The target is a ubiquitin-like domain-containing protein from lamiids. The site is a largely hydrophobic face of its C-terminal helices, edged with acidic side chains.

Target sequence: MMRMKTQTNGVPRMNGGSAATASNPNEWELRPGGMLVQKRTDEDQIHAPPPTIRVRVKYGSNYHDIYISSQATFGELKKMLTGPTGLHHQDQKLFYKDKERDSKVFLDTVGVKDKSKIVLVEDPISQEKRYIEMKKNAKMERAAKSISEIGLEVDKLAAQVSELESIISKGRKVAEKDVLNLIELLMNQLLKLDGRMY

The starting design is an 84-residue minibinder: MSRFDRLRRARRRARRLFRALVARLRRLARSGEGGGAEIVKAIADLIPELARLIRLLAEIVQEQFPDDPDDPDDPDDDRRRRRR

Backbone model:
């Protein structure tokens, strides 16, 4: 029993493509563009991914093998070193061929290849500077939030005052409760200004 | 003058303004004379100055973050607050 059985089987209603046999009739094979399709090599070769290389990084007495794209930057290498070394990437200095390489430099432009050796040195000045800047930023973030909250409350106060001014302009009397509420809102803003603004 | 010093001075000025207004409003409320309308008017007259001071505070804080976070010579304000 052969598959000729289902030779007429080729009802493609089904198969994801006439992967079936090559075109048998000459007219089909003579259709121009069809035959050349498999030769789109330029697209495949152009899109080939860059090779991954192994870079050996010395940090103190330890060595770390890092697998990274040959087209990566030293900045990307620093970020991959954060886990193994515990150093924030901004606290790292990388030396290749006895020259410090900037984070923006590509590995391949300075000749880093598979099994290249790189030296990592900790930058204690950058680490301390980043810590001090982080603390200053956190303090300013708290101040900005407090100022924004006070600004929103002043806007609400302005709206309430406008309502009461409208009542007064119509010759109506303002309720004592509403006046006391305005005073309380003002007191609350004073207390917020006395708090942690800076 | 440092940014911290400018911020502290602006906050102190705003606080003094608030205190003076609250004290005035409490006197008006106790007197009972036309009090509600007078109090509303006093608050309405203050609101533009409050808004101006709040904007000044926001501007002082924003000076660090227009895109230059590495130009602060701010002292630690906690240390300054403890020196009396």
């Amino acid at each position: 029993m052969m598959r000729m059985k289902t030779q007429t089987n080729g009802v493609p209603r089904m198969n994801g493509g006439s992967a079936a046999t090559a075109s048998n009739p000459n007219e089909w094979e003579l259709r121009p563009g069809g035959m050349l399709v498999q030769k789109r090599t330029d697209e495949d070769q152009i899109h080939a991914p860059p090779p991954t290389i192994r870079v050996r990084v010395k940090y103190g007495s330890n060595y770390h093998d890092i697998y990274i794209s040959s087209q990566a930057t030293f900045g990307e290498l620093k970020k991959m070193l954060t886990g193994p070394t515990g150093l924030h990437h901004q606290d790292q200095k990388l030396f290749y061929k006895d020259k410090e390489r900037d984070s923006k430099v590509f590995l391949d432009t300075v000749g880093v290849k598979d099994k290249s050796k790189i030296v990592l040195v900790e930058d204690p000045i950058s680490q301390e500077k980043r810590y001090i800047e982080m603390k200053k930023n956190a303090k300013m973030e708290r101040a900005a939030k407090s100022i924004s909250e006070i600004g929103l409350e002043v806007d609400k106060l302005a709206a309430q005052v406008s309502e009461l001014e409208s009542i007064i302009s119509k010759g109506r009397k303002v309720a004592e409760k509403d006046v006391l509420n305005l005073i309380e809102l003002l007191m609350n803003q004073l207390l917020k200004l006395d708090g942690r603004m800076y | 003058m440092s940014r911290f010093d400018r911020l502290r001075r602006a906050r102190r000025r705003a606080r003094r303004l608030f205190r003076a207004l609250v004290a005035r409003l409490r006197r008006l409320a106790r007197s009972g004379e036309g009090g509600g309308a007078e109090i509303v008017k006093a608050i309405a007259d203050l609101i533009p100055e409050l808004a101006r001071l709040i904007r000044l505070l926001a501007e002082i804080v924003q000076e660090q973050f227009p895109d230059d976070p590495d130009d602060p010579d701010d002292p630690d304000d906690d240390r300054r607050r403890r020196r009396r």

Binder helix 1 lies along the target from I183 to M197, while helix 2 reaches target residues including I147, V161 and I168. All structures and mutation effects here are inferred from computational predictions, not measured. Each step mutates the incumbent, the best binder design so far.

## Step 1: F18->L

F18, in helix 1, rests against target Q189, L190 and L193. Set against the start, the F18->L variant is a stronger predicted binder and becomes the incumbent. Leucine keeps Q189 and L190 but gives up L193, and binder Q64 and F65 lose target N137. A smaller hydrophobe may seat more easily, though these contacts do not explain the gain.

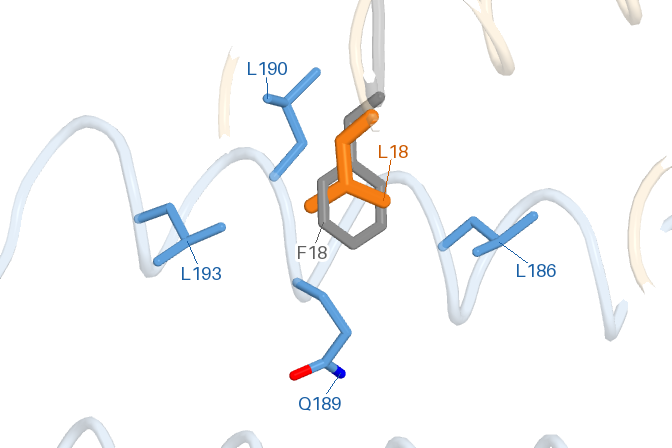
F18->L, with the old side chain gray, the new one orange, and target L186, Q189, L190 and L193 blue. Here and below, any dashes link polar atoms that lie close in one sampled model; only those that persist from model to model count as bonds in the text.

## Step 2: D45->P

D45, in helix 2, has no steady target partner. The D45->P variant's predicted grip is far looser than before, and the incumbent stays. No reliable bound pose emerges, probably because proline breaks backbone hydrogen bonding in a helix that supplies much of the interface.

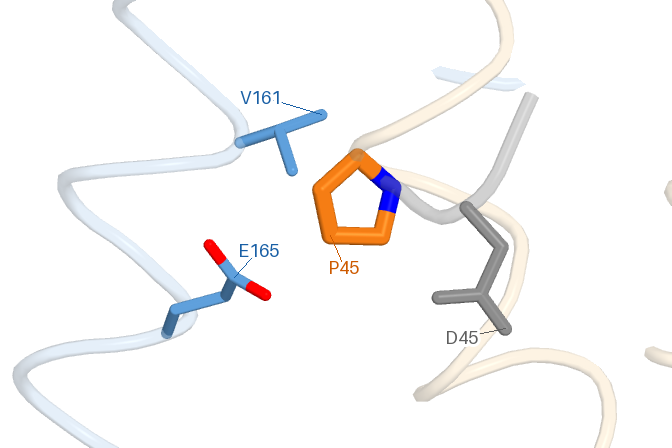
D45->P laid onto the earlier pose, with target V161 and E165.

## Step 3: R19->A, I43->L, E63->D

R19 in helix 1 touches target L190 and forms a salt bridge with D194. In helix 2, I43 meets target V161, L182 and L186, while E63 has no lasting contact. Applied to the incumbent, these mutations strongly disfavor predicted binding and are dropped. The binder cannot be placed confidently. The removed salt bridge or altered branching at 43 could be responsible, but neither is isolated.

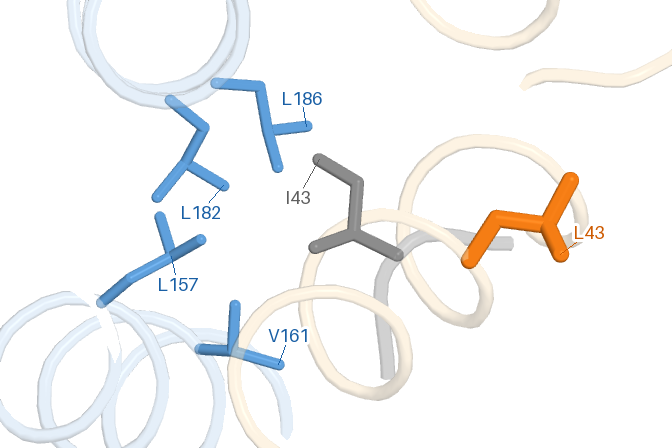
I43->L laid onto the earlier pose, with target L157, V161, L182 and L186.

## Step 4: V40->R, D73->Y

V40 in helix 2 sits against target L164 and I168, and loop residue D73 has no regular partner. This variant is a far weaker predicted binder than the incumbent and is discarded. Its pose is uncertain. A long, charged arginine plausibly fits that hydrophobic patch badly, although D73->Y may contribute.

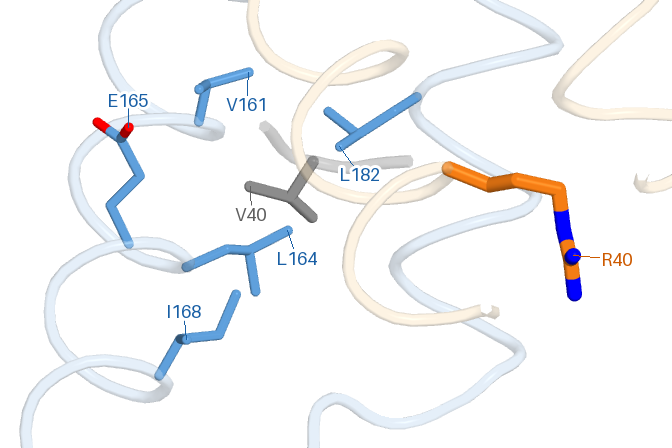
V40->R laid onto the earlier pose, with target V161, L164, E165, I168 and L182.

## Step 5: V22->I, D76->E

V22 in helix 1 touches target M187, while D76 in helix 3 makes no steady contact. The variant's modelled grip is tighter than before, and both mutations carry forward. In a shifted pose, I22 reaches target L186 and L190 as well as M187, and E76 remains free. The extra methyl group probably fills hydrophobic space, though it is not tested alone.

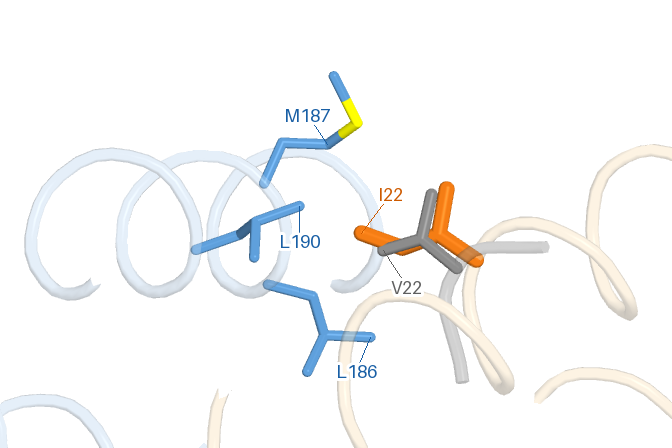
V22->I with target L186, M187 and L190, the old binder laid onto the new pose.

## Step 6: R82->L

R82, in helix 3, has no consistent target contact. Applied to the incumbent, R82->L is predicted to be binding-neutral and is not kept. The pose moves, but leucine also finds no partner, suggesting that added hydrophobicity does little here.

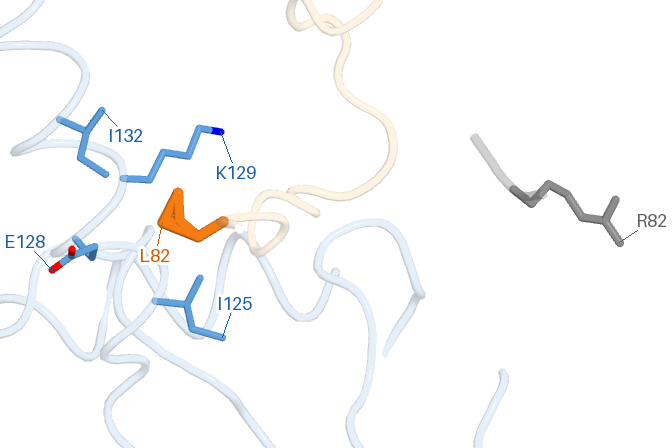
R82->L with target I125, E128, K129 and I132, the old binder laid onto the new pose.

## Step 7: R11->W, L18->Q, R83->Q

In helix 1, R11 hydrogen-bonds to the backbone of target L193 and touches Y198, while L18 meets target Q189 and L190. R83, in the terminal loop, is unengaged. Set against the incumbent, the variant is a weaker predicted binder and is dropped.

W11 touches and hydrogen-bonds to target D194, and Q18 retains only L190. As the pose shifts, helix 2 gains contacts, but binder R15 loses target L193, and binder R19 loses both L190 and its D194 salt bridge. Those losses, or a polar glutamine against a leucine, may account for the decline.

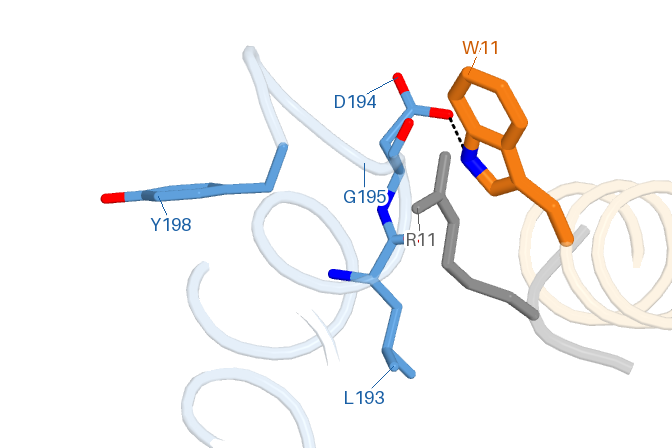
R11->W with target L193, D194, G195 and Y198.

## Step 8: D74->G, R81->Y

Loop residue D74 has no steady partner, and R81 in helix 3 only grazes target F106. The variant's computed grip is no tighter or looser than before, so the incumbent stands. The pose shifts and binder I43 picks up target L157. Neither new residue engages the target, which likely explains the tie.

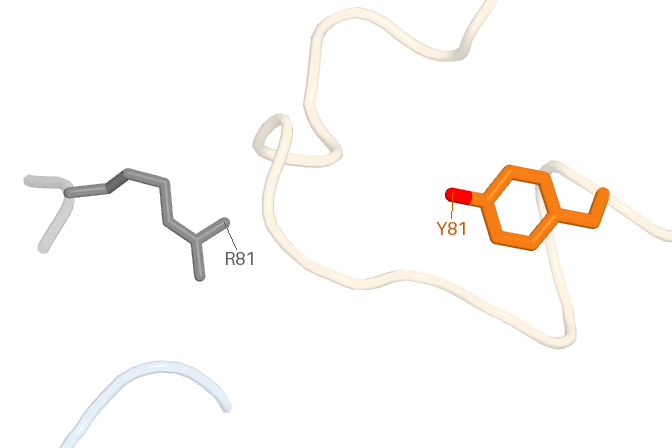
R81->Y, the old binder laid onto the new pose, with no target residue close enough to draw.

## Step 9: D70->N, R79->Y, R80->L

Loop residue D70 brushes target Q90, while R79 and R80 in helix 3 lack stable contacts. Together the mutations are binding-neutral in the prediction and are set aside. The pose shifts, N70 leaves Q90, Y79 skims target H88, and L80 stays free. One marginal contact apparently replaces another.

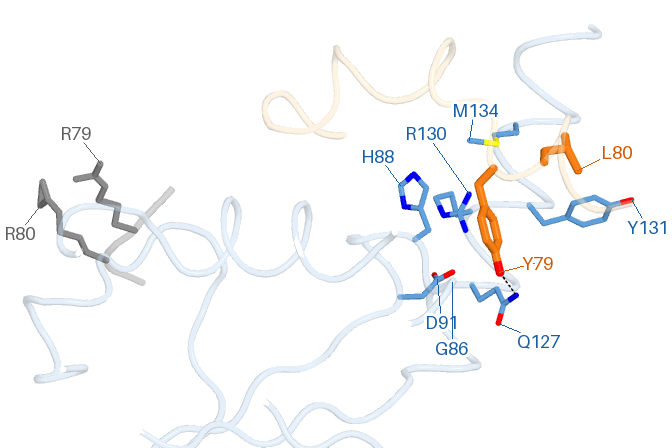
R79->Y and R80->L with target G86, H88, D91, Q127, R130, Y131 and M134, the old binder laid onto the new pose.

## Step 10: L57->P, P75->D

L57 in helix 2 leans on target I147, and P75 in helix 3 has no regular partner. Against the incumbent, this variant is a far weaker predicted binder and is rejected. It has no dependable pose. As in step 2, proline probably disrupts helix 2, here also removing a hydrophobic contact, though P75->D cannot be excluded.

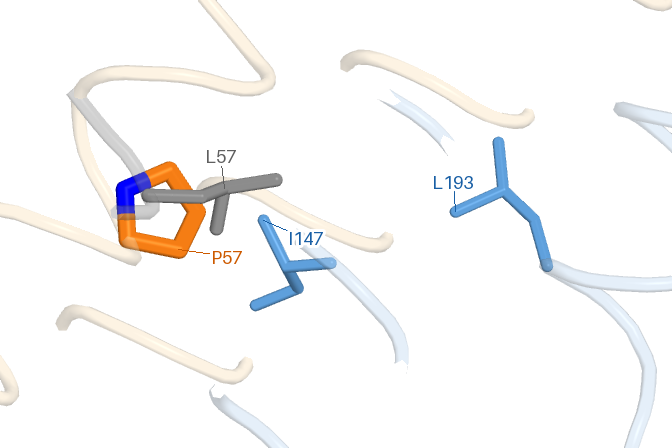
L57->P with target I147 and L193.

## Step 11: D70->E, E76->S, D78->E

D70 lightly touches target Q90 from the loop, while E76 and D78 in helix 3 are unengaged. The variant's expected grip is about the same as before, and the incumbent remains. The pose moves, but none of the new residues holds a contact, suggesting these positions contribute little.

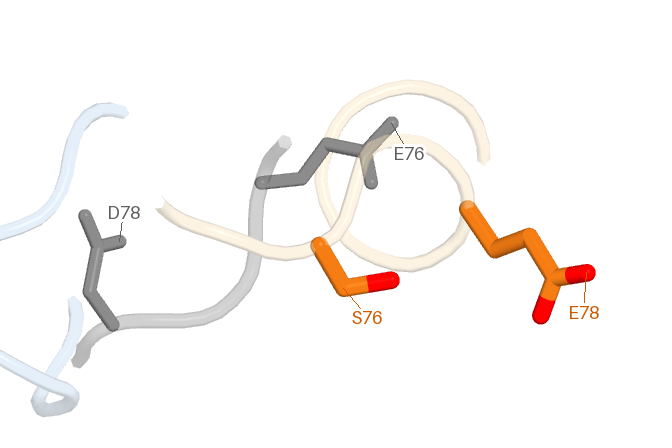
D78->E and E76->S, the old binder laid onto the new pose, with no target residue close enough to draw.

## Step 12: L21->F, A29->V

In helix 1, L21 contacts target L186 and A29 has no steady partner. Applied to the incumbent, the pair favors predicted binding and is adopted. F21 stays on L186, V29 just reaches target I183, and a pose shift brings binder A14 against target L193. Fuller hydrophobic packing along helix 1 is a plausible reason, with neither mutation separately creditable.

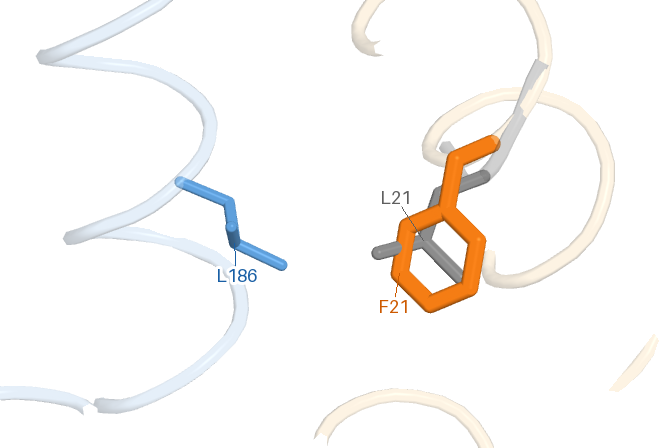
L21->F with target L186.

## Step 13: R3->K, I39->K

R3 in helix 1 touches target M140, and I39 in helix 2 touches target V179. Set against the incumbent, the variant is an equivalent predicted binder and is not retained. In a different pose, K3 loses its contact and K39 forms a salt bridge with target E176. That charge pair may offset the lost packing.

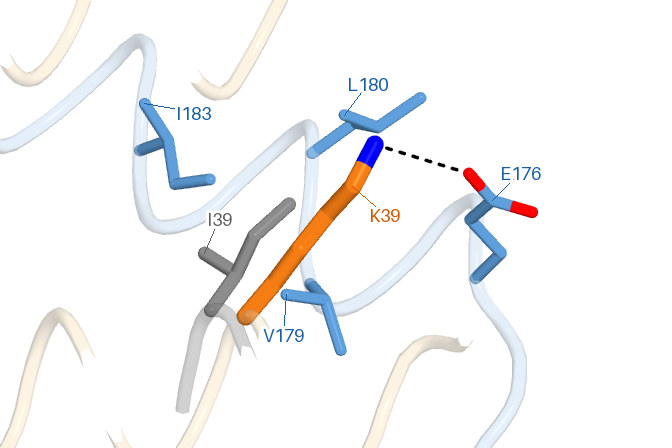
I39->K with target E176, V179, L180 and I183.

## Step 14: R15->M, I43->V

R15 in helix 1 lies across target L190, L193 and D194, forming a salt bridge with the last. I43 meets target V161, L182 and L186. The variant's predicted grip is essentially unchanged, so the incumbent holds.

M15 keeps the packing without the salt bridge, and V43 retains only V161. Binder L25, V40 and L46 gain target I183, V174 and L186, respectively, while binder A14 loses L193. Gains and losses may balance.

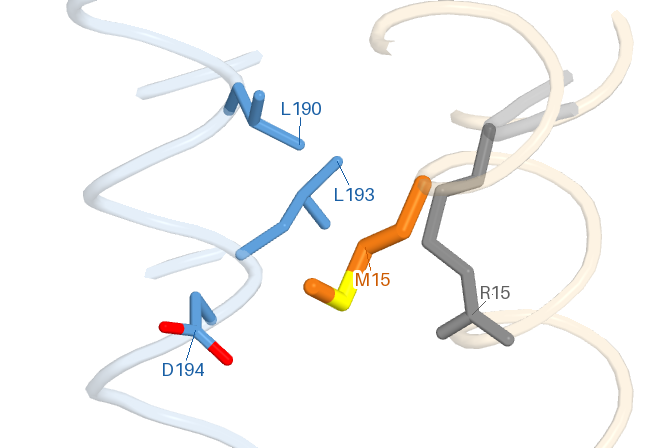
R15->M with target L190, L193 and D194.

## Step 15: R15->I, F21->Y, D77->E

R15 still spans target L190, L193 and its salt-bridge partner D194. F21 touches target L186, and D77 in helix 3 is free. Applied to the incumbent, these mutations favor predicted binding, and all carry forward.

I15 meets L190 and D194, while Y21 and E77 have no steady contact. The pose shifts, so that binder R11 adds packing and a backbone hydrogen bond at target D194, and binder R26 reaches target I183. Binder R3, F4 and L7 leave target M140. The benefit may come from reseating helix 1, but cannot be assigned to one mutation.

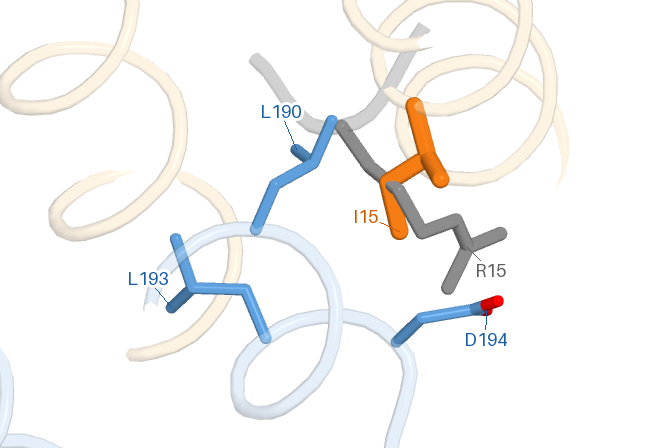
R15->I with target L190, L193 and D194.

## Step 16: R11->I, F65->Y

R11 now hydrogen-bonds to the backbone of target L193, D194 and G195. Loop residue F65 rests on target K136, K139 and M140. The variant is a far weaker predicted binder than the incumbent and is discarded. No trustworthy pose results. Isoleucine cannot supply arginine's side-chain hydrogen bonds, a likely cost, though tyrosine's added hydroxyl could also fit poorly.

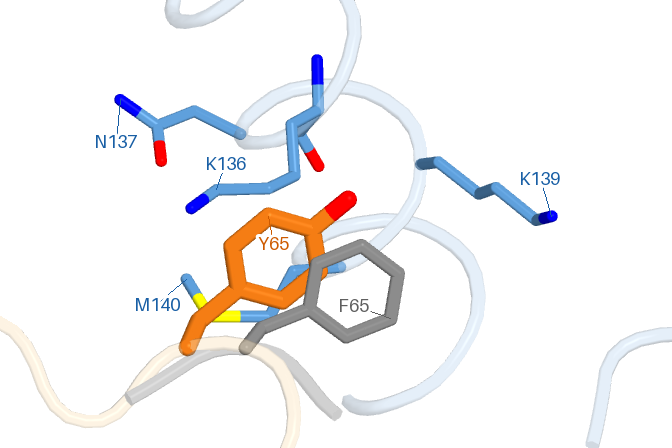
F65->Y laid onto the earlier pose, with target K136, N137, K139 and M140.

## The resulting design

The best design comes from step 15. It differs from the start by R15->I, F18->L, L21->Y, V22->I, A29->V, D76->E and D77->E, and is predicted to bind far better, with a confidently modelled interface.

Final sequence: MSRFDRLRRARRRAIRLLRAYIARLRRLVRSGEGGGAEIVKAIADLIPELARLIRLLAEIVQEQFPDDPDDPDDPEEDRRRRRR

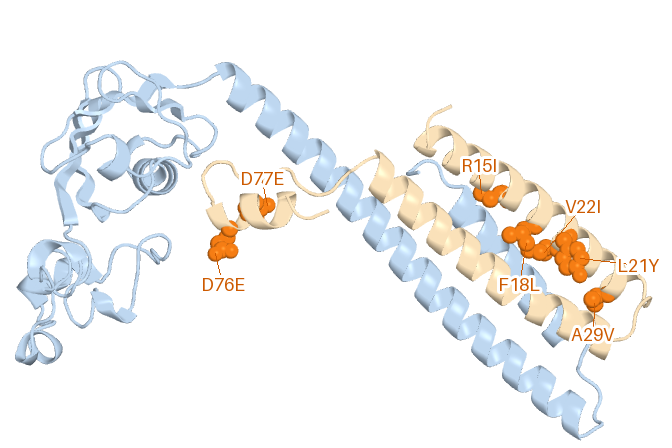
The final complex, with the target pale blue, the binder pale orange, and side chains that differ from the start as orange spheres.

## What this target wants

The predictions favor two intact helices covering the target's hydrophobic face. Helix 1 suits aliphatic side chains at 15, 18 and 22, against target L186, M187 and L190, although only leucine at 18 is tested alone. Arginines serve the polar rim: binder R11 meets the target backbone at L193 to G195, while R19 and R26 pair with target D194 and E184. Every variant replacing R11 or R19 fares worse, always alongside other mutations, whereas the salt bridge from position 15 appears dispensable.

On helix 2, the favored design uses hydrophobic V40, I43, I47, I54, L57 and V61, followed by F65 in the loop. The predictions argue against proline in this helix, even away from the contacts, and probably against charge at 40, though lysine at 39 is tolerated beside target E176. Mutations confined to the binder's charged tail make little predicted difference.